The target is an LTD domain-containing protein from Streptosporangiaceae.

Target sequence: MFSRLLASAVVTSAVLVPFAQPAAAAAPSVQITRIYYDSPGTDTRSNTVINREYVTIKNTNRVNINIGGWVLVDRSNHRYVFRAGQIIGAGKSLTIRTGKGTNTSTTLYQGRGWYVWNNDKDTAYLRKSNGALADYCSYNSTRTSYKNC

Starting antibody Fv, numbered sequentially along each chain: VH: EVQLQESGPSLVKPSQTLSLTCSVTGDSITSDWWSWIRKFPGNKLEYMGYIRSKRRSFYHPSLKSRISITRDTSKNQYYLQLNSVTTEDTATYYCASKSLEVWGAGTTVTVSS VL: DIVLTQSPATLSVTPGDSVSLSCRASQSVNDYLHWYQQKSHESPRLLIKYASTLQSGIPSRFSGSGSGTDFTLSINSVETEDFGMYFCQQDLDVPFTFGGGTKLEIK

The two are predicted to dock like this:
Amino acid sequence: MFSRLLASAVVTSAVLVPFAQPAAAAAPSVQITRIYYDSPGTDTRSNTVINREYVTIKNTNRVNINIGGWVLVDRSNHRYVFRAGQIIGAGKSLTIRTGKGTNTSTTLYQGRGWYVWNNDKDTAYLRKSNGALADYCSYNSTRTSYKNC
Amino acid sequence: EVQLQESGPSLVKPSQTLSLTCSVTGDSITSDWWSWIRKFPGNKLEYMGYIRSKRRSFYHPSLKSRISITRDTSKNQYYLQLNSVTTEDTATYYCASKSLEVWGAGTTVTVSS
Amino acid sequence: DIVLTQSPATLSVTPGDSVSLSCRASQSVNDYLHWYQQKSHESPRLLIKYASTLQSGIPSRFSGSGSGTDFTLSINSVETEDFGMYFCQQDLDVPFTFGGGTKLEIK
């Protein structure tokens, strides 16, 4: 719940916003909604298995947002840079898979031949092109393979 | 701030097992996956493998039959075991974070009779 | 395995010279190519991540360029502290690999 308080709130304007629960300063306009971090079994070079690892983000704003140059990154600085001109439509989600594939309107691929996300503890950070934090989501469990954020 | 430090023997005889420890401070070893790299005489670097969880590791194919990387979360340490060493395993051994941003100081291991 | 070939093997320069070090990959690594410096008796230090992203604390005289198979590390006006080994490294596919290195030495 508190994990979403970092969206772009400029301290000088936050006082005039009607009091709202999280976090907020307002909820981030582009949020991390899920991290699927642990494929079952032994790590393999299989692209299918590597692609079971993903992060989903959602534009909760009522307008399209250009996320070109934004960065999805883990605690260990393994990054994916969104292509110039990448749009996430109003209310739409994008899934960023670790492995190889051809990008579609809903799914982007990092193109890696190996895993990125730790299977027990990590944090996904979504940063704007200027480096400002848009959202983050942390997990610390071996009991599940994913976290809804 | 994350810091890594290698420890273990500096001399190992051929055919024996090389065992090294990496001590991690400033973060839990469950927050990352952790690597072993070695540097041979002549400045060649080799990525040996990593540990991701207790039963999940990657090993360089040329080492797969004789390498083991394990961890102990209660001690915040992870380990390299390299069996049946030869003089060609003489190198400086480094532990490092998965992204290779944070490295230990390195420990030089000589394999010699 | 993805082979990274660095050239030249040795580069002898005078402080103040500007230099470029090459790394060529045997197949595309996109921008998953990173540069390290290693001085005598030290561990490797990350300089550039993802081909061109200068790391915090690294002097601005270092820069990186390239994508795919051809990459360059540039040092504008070499300082005496810059002498040592330079390695490129890829983490697109396992096994992760390093280049053979370029030794930057004083002329």

Every structure and outcome here comes from a computer prediction, and none from an experiment.

## Design 1

We begin with two light-chain edits, aspartate 31 to glutamate and tyrosine 50 to tryptophan, and computed binding goes down sharply. Asp31 only grazes target Arg79, but Tyr50 rests against target His78 and Arg79 and hydrogen-bonds to Arg112 and the backbone of Asn77 and Arg79. The variant cannot be placed reliably on the target, so we can only suspect that the larger ring fits poorly. The start remains our parent sequence, the one we build on.

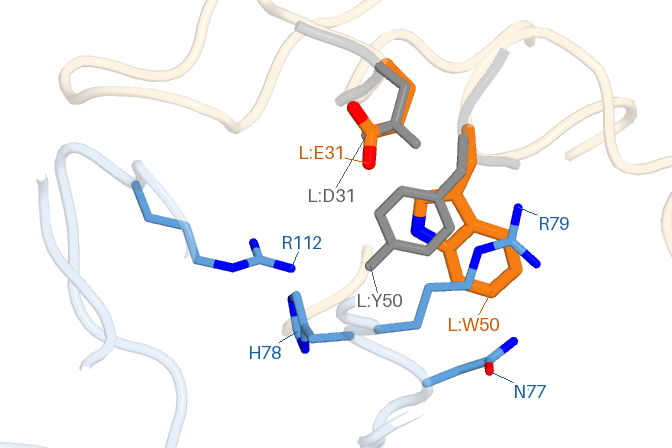
Light-chain tyrosine 50 to tryptophan and aspartate 31 to glutamate, with old side chains gray, new ones orange, and target Asn77, His78, Arg79 and Arg112 blue. Only one of the repeated predictions is pictured each time, with dashes for its possible hydrogen bonds; the text goes by what most predictions agree on, which may be fewer bonds.

## Design 2

Next come heavy-chain phenylalanine 58 to isoleucine and light-chain tyrosine 50 to phenylalanine. Computed binding drops steeply. One edit removes a ring lying against target Trp114, and the other removes tyrosine's hydrogen-bonding hydroxyl. Either loss could matter, and there is no trustworthy structure to inspect.

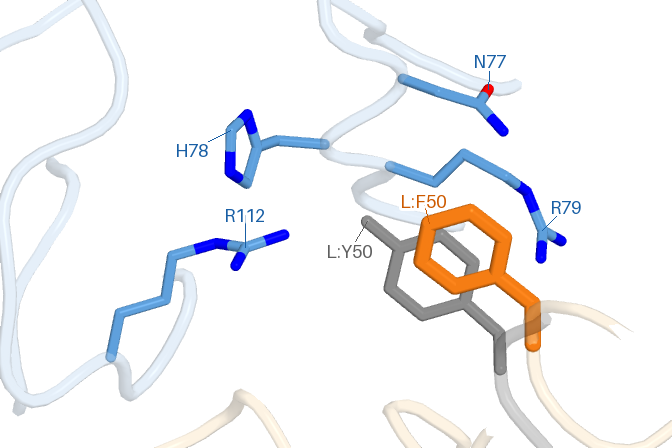
Light-chain tyrosine 50 to phenylalanine, beside target Asn77, His78, Arg79 and Arg112.

## Design 3

With heavy-chain lysine 98 to arginine and light-chain aspartate 31 to glutamate, computed binding holds about level. Arg98 keeps lysine's salt bridge to target Asp74 and also reaches Asp122 and Ser76, while Glu31 finds no lasting partner. So extra contacts need not bring a gain, and we keep neither edit. Glu31 seems tolerable, which casts suspicion on the tryptophan in design 1.

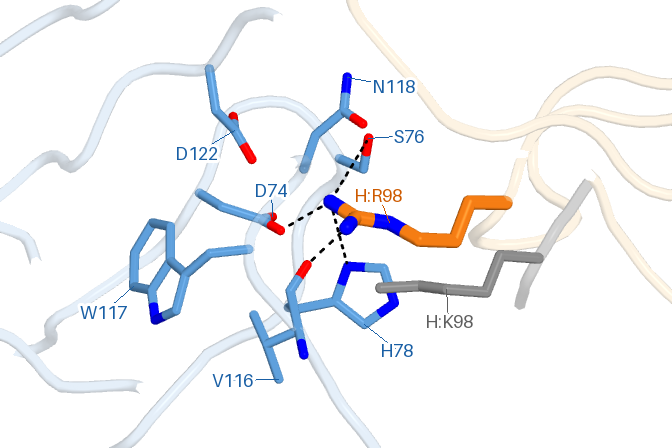
Heavy-chain lysine 98 to arginine, among target Asp74, Ser76, His78, Val116 and Asp122.

## Design 4

Now take light-chain tyrosine 50 to glutamate alone. Computed binding goes far down, and no dependable complex emerges. You might expect an acid to suit target Arg79 and Arg112, but charge apparently cannot replace a ring that packs there and holds a hydroxyl against the target's backbone.

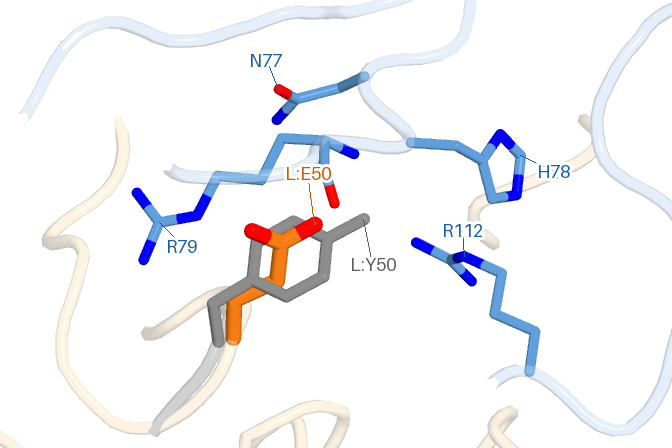
Light-chain tyrosine 50 to glutamate, overlaid on the earlier pose with target Asn77, His78, Arg79 and Arg112.

## Design 5

Light-chain leucine 92 to threonine sends computed binding up. Both residues make the same backbone hydrogen bond with target Gly113, so the local contacts don't explain the gain. Farther away, heavy-chain Lys54 settles against target Asp38, while heavy-chain Asp27 loses its salt bridge to target Arg75. Thr92 joins the parent sequence.

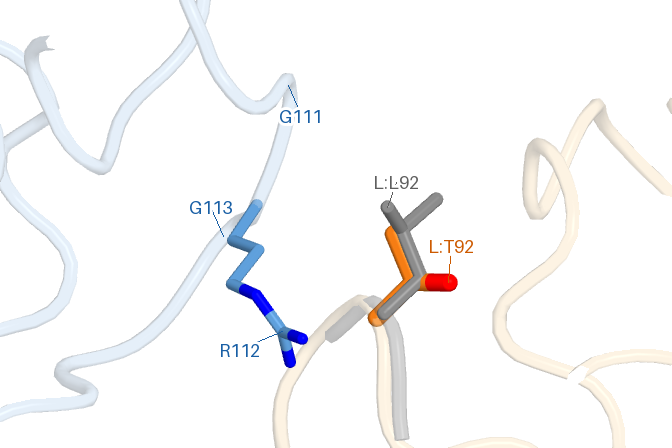
Light-chain leucine 92 to threonine, alongside target Gly111, Arg112 and Gly113.

## Design 6

What about heavy-chain arginine 52 to tryptophan? Computed binding is essentially unchanged. Arginine forms a salt bridge with target Asp43 and a hydrogen bond to the backbone of Trp117, whereas tryptophan leans on target His78 and Asn118. New packing may offset the lost polar contacts, suggesting the charge is dispensable. The parent sequence stays as it is.

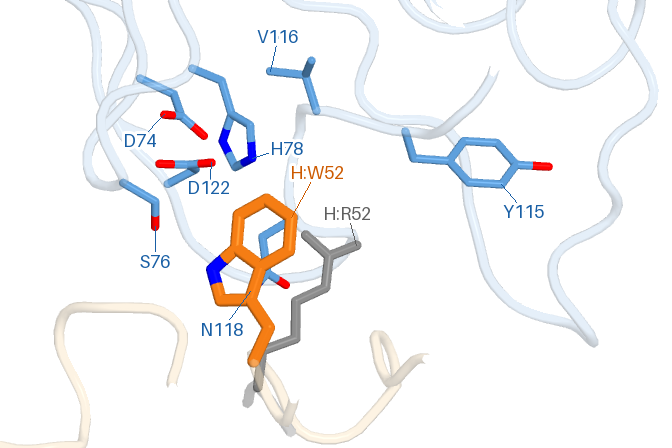
Heavy-chain arginine 52 to tryptophan, with the old binder overlaid on the new pose near target His78, Tyr115 and Asn118.

## Design 7

We pair heavy-chain arginine 52 to tyrosine with light-chain tyrosine 32 to proline, and computed binding plunges, leaving the pose uncertain. In the parent sequence, Tyr32 lies against target Gln110 and Arg112 and hydrogen-bonds to the Gln110 backbone. Proline lacks the aromatic ring and hydroxyl, and it constrains the loop. Since heavy-chain position 52 accepts tryptophan, proline is the likelier cause, though it isn't tested alone.

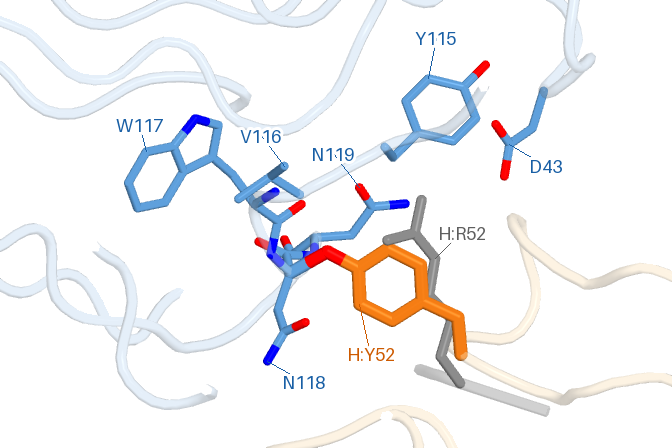
Heavy-chain arginine 52 to tyrosine, near target Asp43, Tyr115, Trp117 and Asn118.

## Design 8

Here the light chain takes tyrosine 32 to glutamate, threonine 92 to glutamate and valine 94 to arginine. Computed binding goes down a long way. The old residues meet target Gln110 and Arg112, Gly113, and Arg45 and Trp114, respectively. Charges may disrupt that packing, and Arg94 could repel target Arg45, but we have no reliable complex and cannot apportion blame.

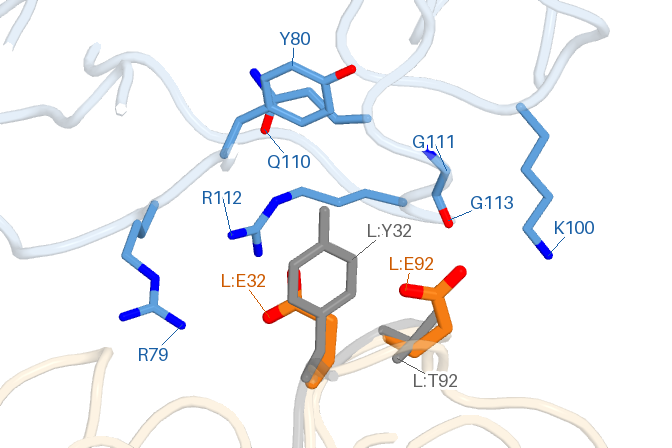
Light-chain tyrosine 32 to glutamate and threonine 92 to glutamate, overlaid on the earlier pose near target Lys100, Gln110, Arg112 and Gly113.

## Design 9

Staying on the light chain, aspartate 31 to phenylalanine and phenylalanine 96 to leucine bring a large fall in computed binding. In the current parent sequence, Asp31 forms a salt bridge with target Arg79, and Phe96 touches target Trp114. Losing either the charge pair or the aromatic contact could hurt; the variant's placement is too uncertain to say more.

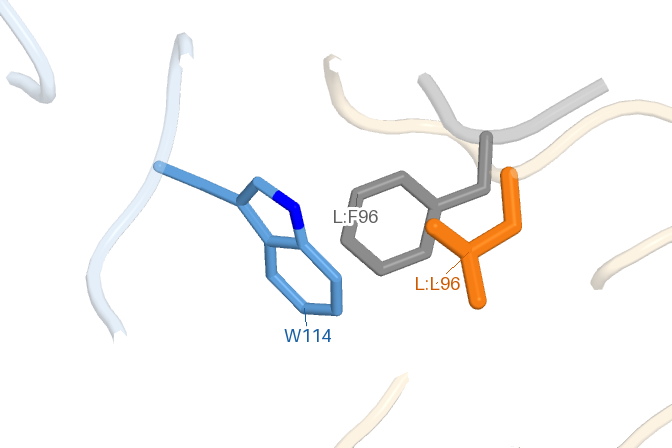
Light-chain phenylalanine 96 to leucine, next to target Trp114.

## Design 10

On the heavy chain, we combine arginine 52 to methionine with serine 53 to threonine, and computed binding goes up. Met52 gives up the salt bridge to target Asp43 and packs against Asn118. Thr53 still touches target Asp120 but loses serine's hydrogen bonds. Meanwhile, heavy-chain Arg56 gains a salt bridge to target Glu53 and contact with Tyr115. A flexible, neutral methionine may let the loop settle differently, but the credit belongs to the pair, and both carry forward.

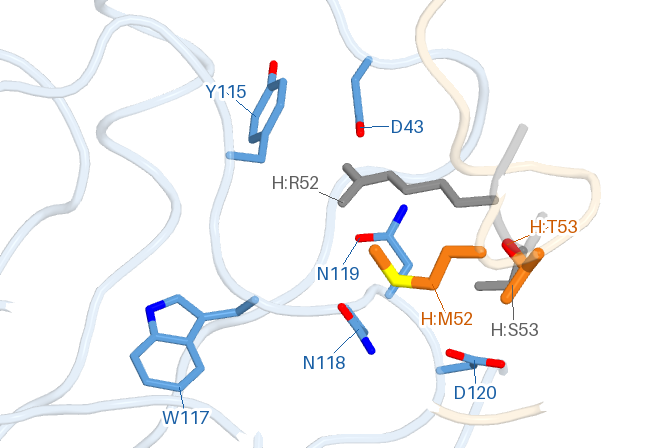
Heavy-chain arginine 52 to methionine and serine 53 to threonine, with target Asp43, Asn118, Asn119 and Asp120.

## Design 11

This design has heavy-chain tyrosine 50 to isoleucine and arginine 56 to tyrosine, plus light-chain aspartate 93 to arginine. Computed binding falls heavily, and no convincing pose appears. Heavy-chain Tyr50 normally packs and hydrogen-bonds with target Trp114, Arg56 pairs with target Asp43 and Glu53, and light-chain Asp93 pairs with target Lys100. Removing one charge and reversing another plausibly spoils the electrostatic match, though the lost ring may matter too.

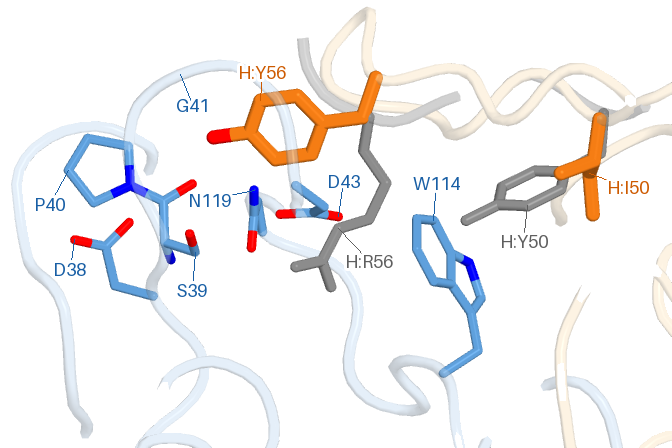
Heavy-chain arginine 56 to tyrosine and tyrosine 50 to isoleucine, overlaid on the earlier pose near target Asp38, Asp43, Trp114 and Asn119.

## Design 12

Heavy-chain serine 31 to asparagine comes with light-chain tyrosine 50 to leucine and valine 94 to leucine. Computed binding goes down. Asn31 contacts target Arg75 and Lys121. Leu50 still meets target Arg79, but its side chain cannot hydrogen-bond to the backbone there, and Leu94 keeps target Trp114 while losing Arg45. Hydrophobic contact alone may be insufficient at light-chain position 50, although this design doesn't isolate it.

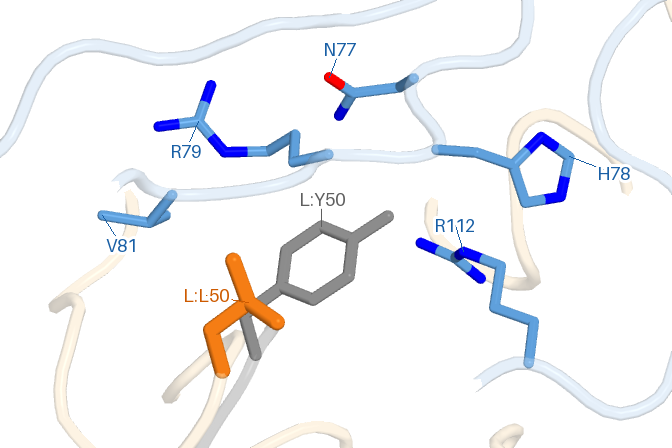
Light-chain tyrosine 50 to leucine, facing target Asn77, His78 and Arg79.

## Design 13

With heavy-chain threonine 53 to serine and arginine 56 to lysine, computed binding rises. The restored serine hydrogen-bonds to target Asp120 and, through its backbone, Asn119. Lys56 loses the salt bridge to target Asp43, keeps the one to Glu53, and bonds to the backbone of Tyr37 as well as Trp117. Its compact charged tip may suit this cluster of oxygens, though either edit could drive the gain. Both enter the parent sequence.

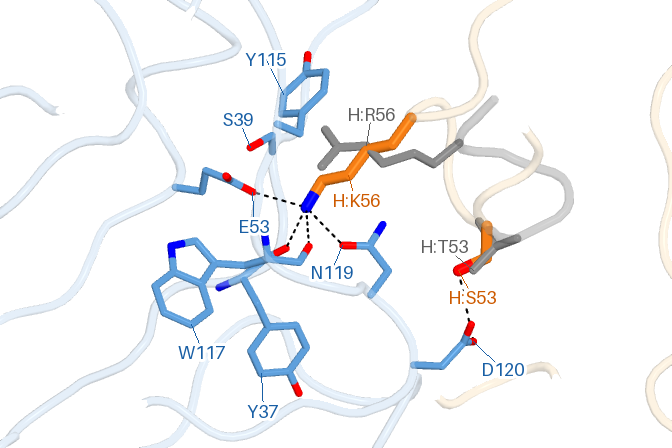
Heavy-chain arginine 56 to lysine and threonine 53 to serine, with the old binder overlaid on the new pose near target Tyr37, Glu53, Trp117, Asn119 and Asp120.

## Design 14

Now we have heavy-chain aspartate 32 to isoleucine and phenylalanine 58 to leucine, with light-chain aspartate 31 to glutamate. Up goes computed binding. Ile32 loses a hydrogen bond to target Ser76 and merely brushes it, Leu58 maintains packing against target Trp114, and Glu31 preserves the salt bridge to target Arg79. None of that explains a gain. The effect may be indirect, since neighboring heavy-chain Trp33 now packs and hydrogen-bonds with target Asp120. We keep all three edits.

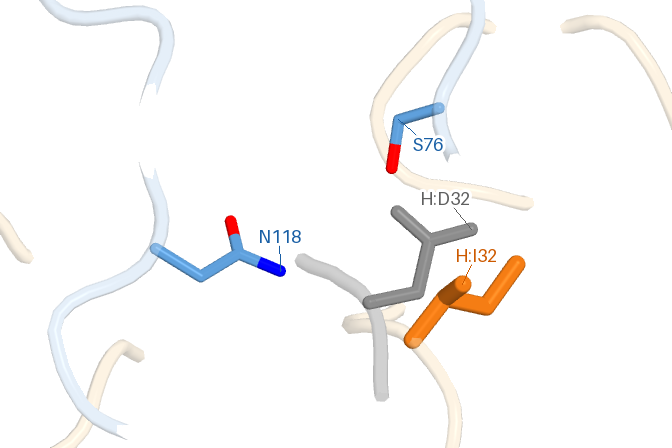
Heavy-chain aspartate 32 to isoleucine, near target Ser76 and Asn118.

## Design 15

Light-chain tyrosine 32 to asparagine and lysine 49 to histidine drive computed binding far down, with no well-defined complex. Lys49, in the framework, hardly reaches target Asn77, whereas Tyr32 lies along target Gln110 and Arg112. Asparagine is probably too short to replace that ring. Each design replacing Tyr32 fares badly, but always with other edits present.

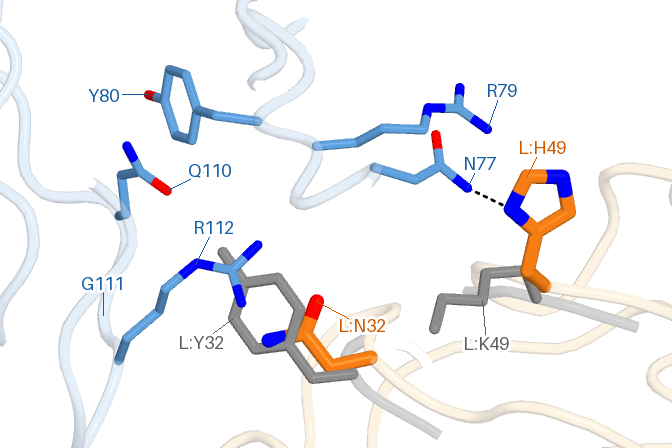
Light-chain tyrosine 32 to asparagine and lysine 49 to histidine, with target Asn77, Gln110 and Arg112.

## Design 16

A single edit, heavy-chain leucine 58 to alanine, takes computed binding steeply down. Alanine still touches target Trp114, but a methyl group presumably covers too little of that broad ring. Elsewhere, heavy-chain Trp33 loses its hold on target Asp120, hinting at a wider shift. Leucine stays.

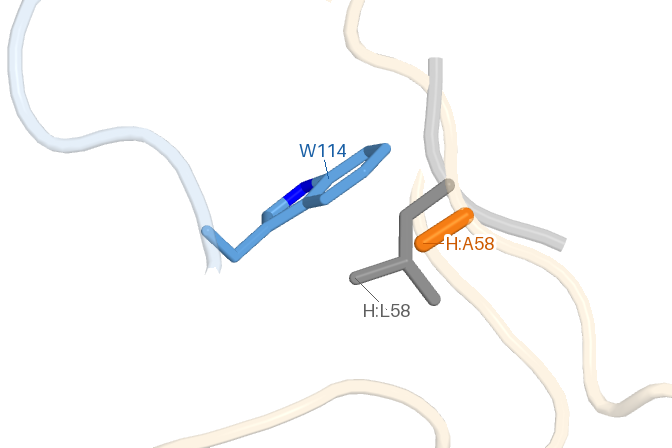
Heavy-chain leucine 58 to alanine, against target Trp114.

## Design 17

With heavy-chain lysine 54 to arginine, computed binding stays about the same. Both residues form a salt bridge with target Asp38 and pack against Asp38 and Thr142. Arginine adds hydrogen bonds to the backbone of target Asn119 and Thr144, but the shared contacts seem to suffice. The parent sequence keeps lysine.

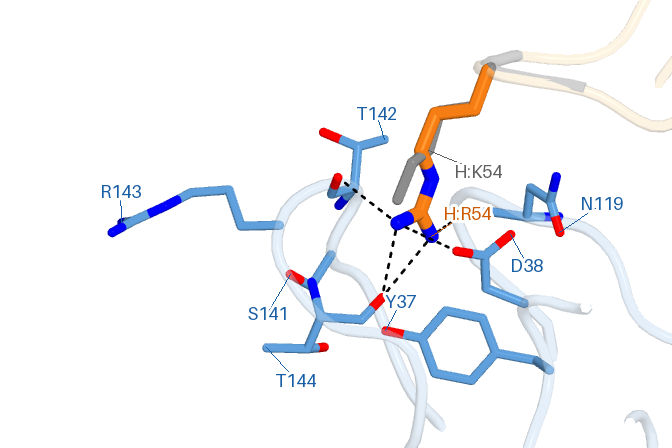
Heavy-chain lysine 54 to arginine, beside target Asp38, Asn119, Thr142 and Thr144.

## What the predictions favor

The best overall is design 14, with computed binding far above the start. It carries heavy-chain Ile32, Met52, Lys56 and Leu58 and light-chain Glu31 and Thr92, with heavy-chain position 53 back at serine.

Final sequence: VH: EVQLQESGPSLVKPSQTLSLTCSVTGDSITSIWWSWIRKFPGNKLEYMGYIMSKRKSLYHPSLKSRISITRDTSKNQYYLQLNSVTTEDTATYYCASKSLEVWGAGTTVTVSS VL: DIVLTQSPATLSVTPGDSVSLSCRASQSVNEYLHWYQQKSHESPRLLIKYASTLQSGIPSRFSGSGSGTDFTLSINSVETEDFGMYFCQQDTDVPFTFGGGTKLEIK

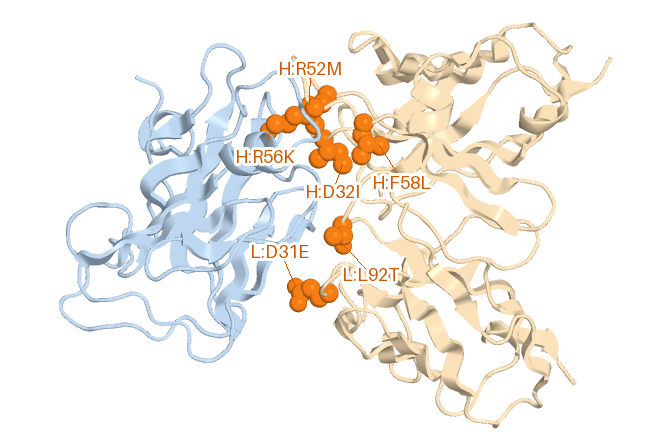
The whole final complex, with the target pale blue, the binder pale orange, and side chains that differ from the start as orange spheres.

So what does this target want? First, the predictions favor tyrosine at light-chain position 50, offering a ring and a hydroxyl to the target stretch from Asn77 to Arg79. On less direct evidence, they favor light-chain Tyr32 against target Gln110 and Arg112.

Second, they favor hydrophobic bulk around target Trp114, from leucine or phenylalanine at heavy-chain position 58 and from light-chain Val94 and Phe96, with heavy-chain Tyr50 adding a hydrogen bond. Nearby, threonine is preferred to leucine at light-chain position 92.

Third, they favor matched charges: positive side chains at heavy-chain positions 54 to 56 for target Asp38 and Glu53, and acids at light-chain positions 31 and 93 for target Arg79 and Lys100. Neutral heavy-chain Trp33, Met52 and Ser53 meet the target loop from Asn118 to Asp120.

The predictions argue against replacing those light-chain tyrosines, shrinking heavy-chain position 58 to alanine and, more tentatively, breaking those charge pairs. They also give little reason to lengthen lysine to arginine merely for extra contacts, which here leaves computed binding about where it is.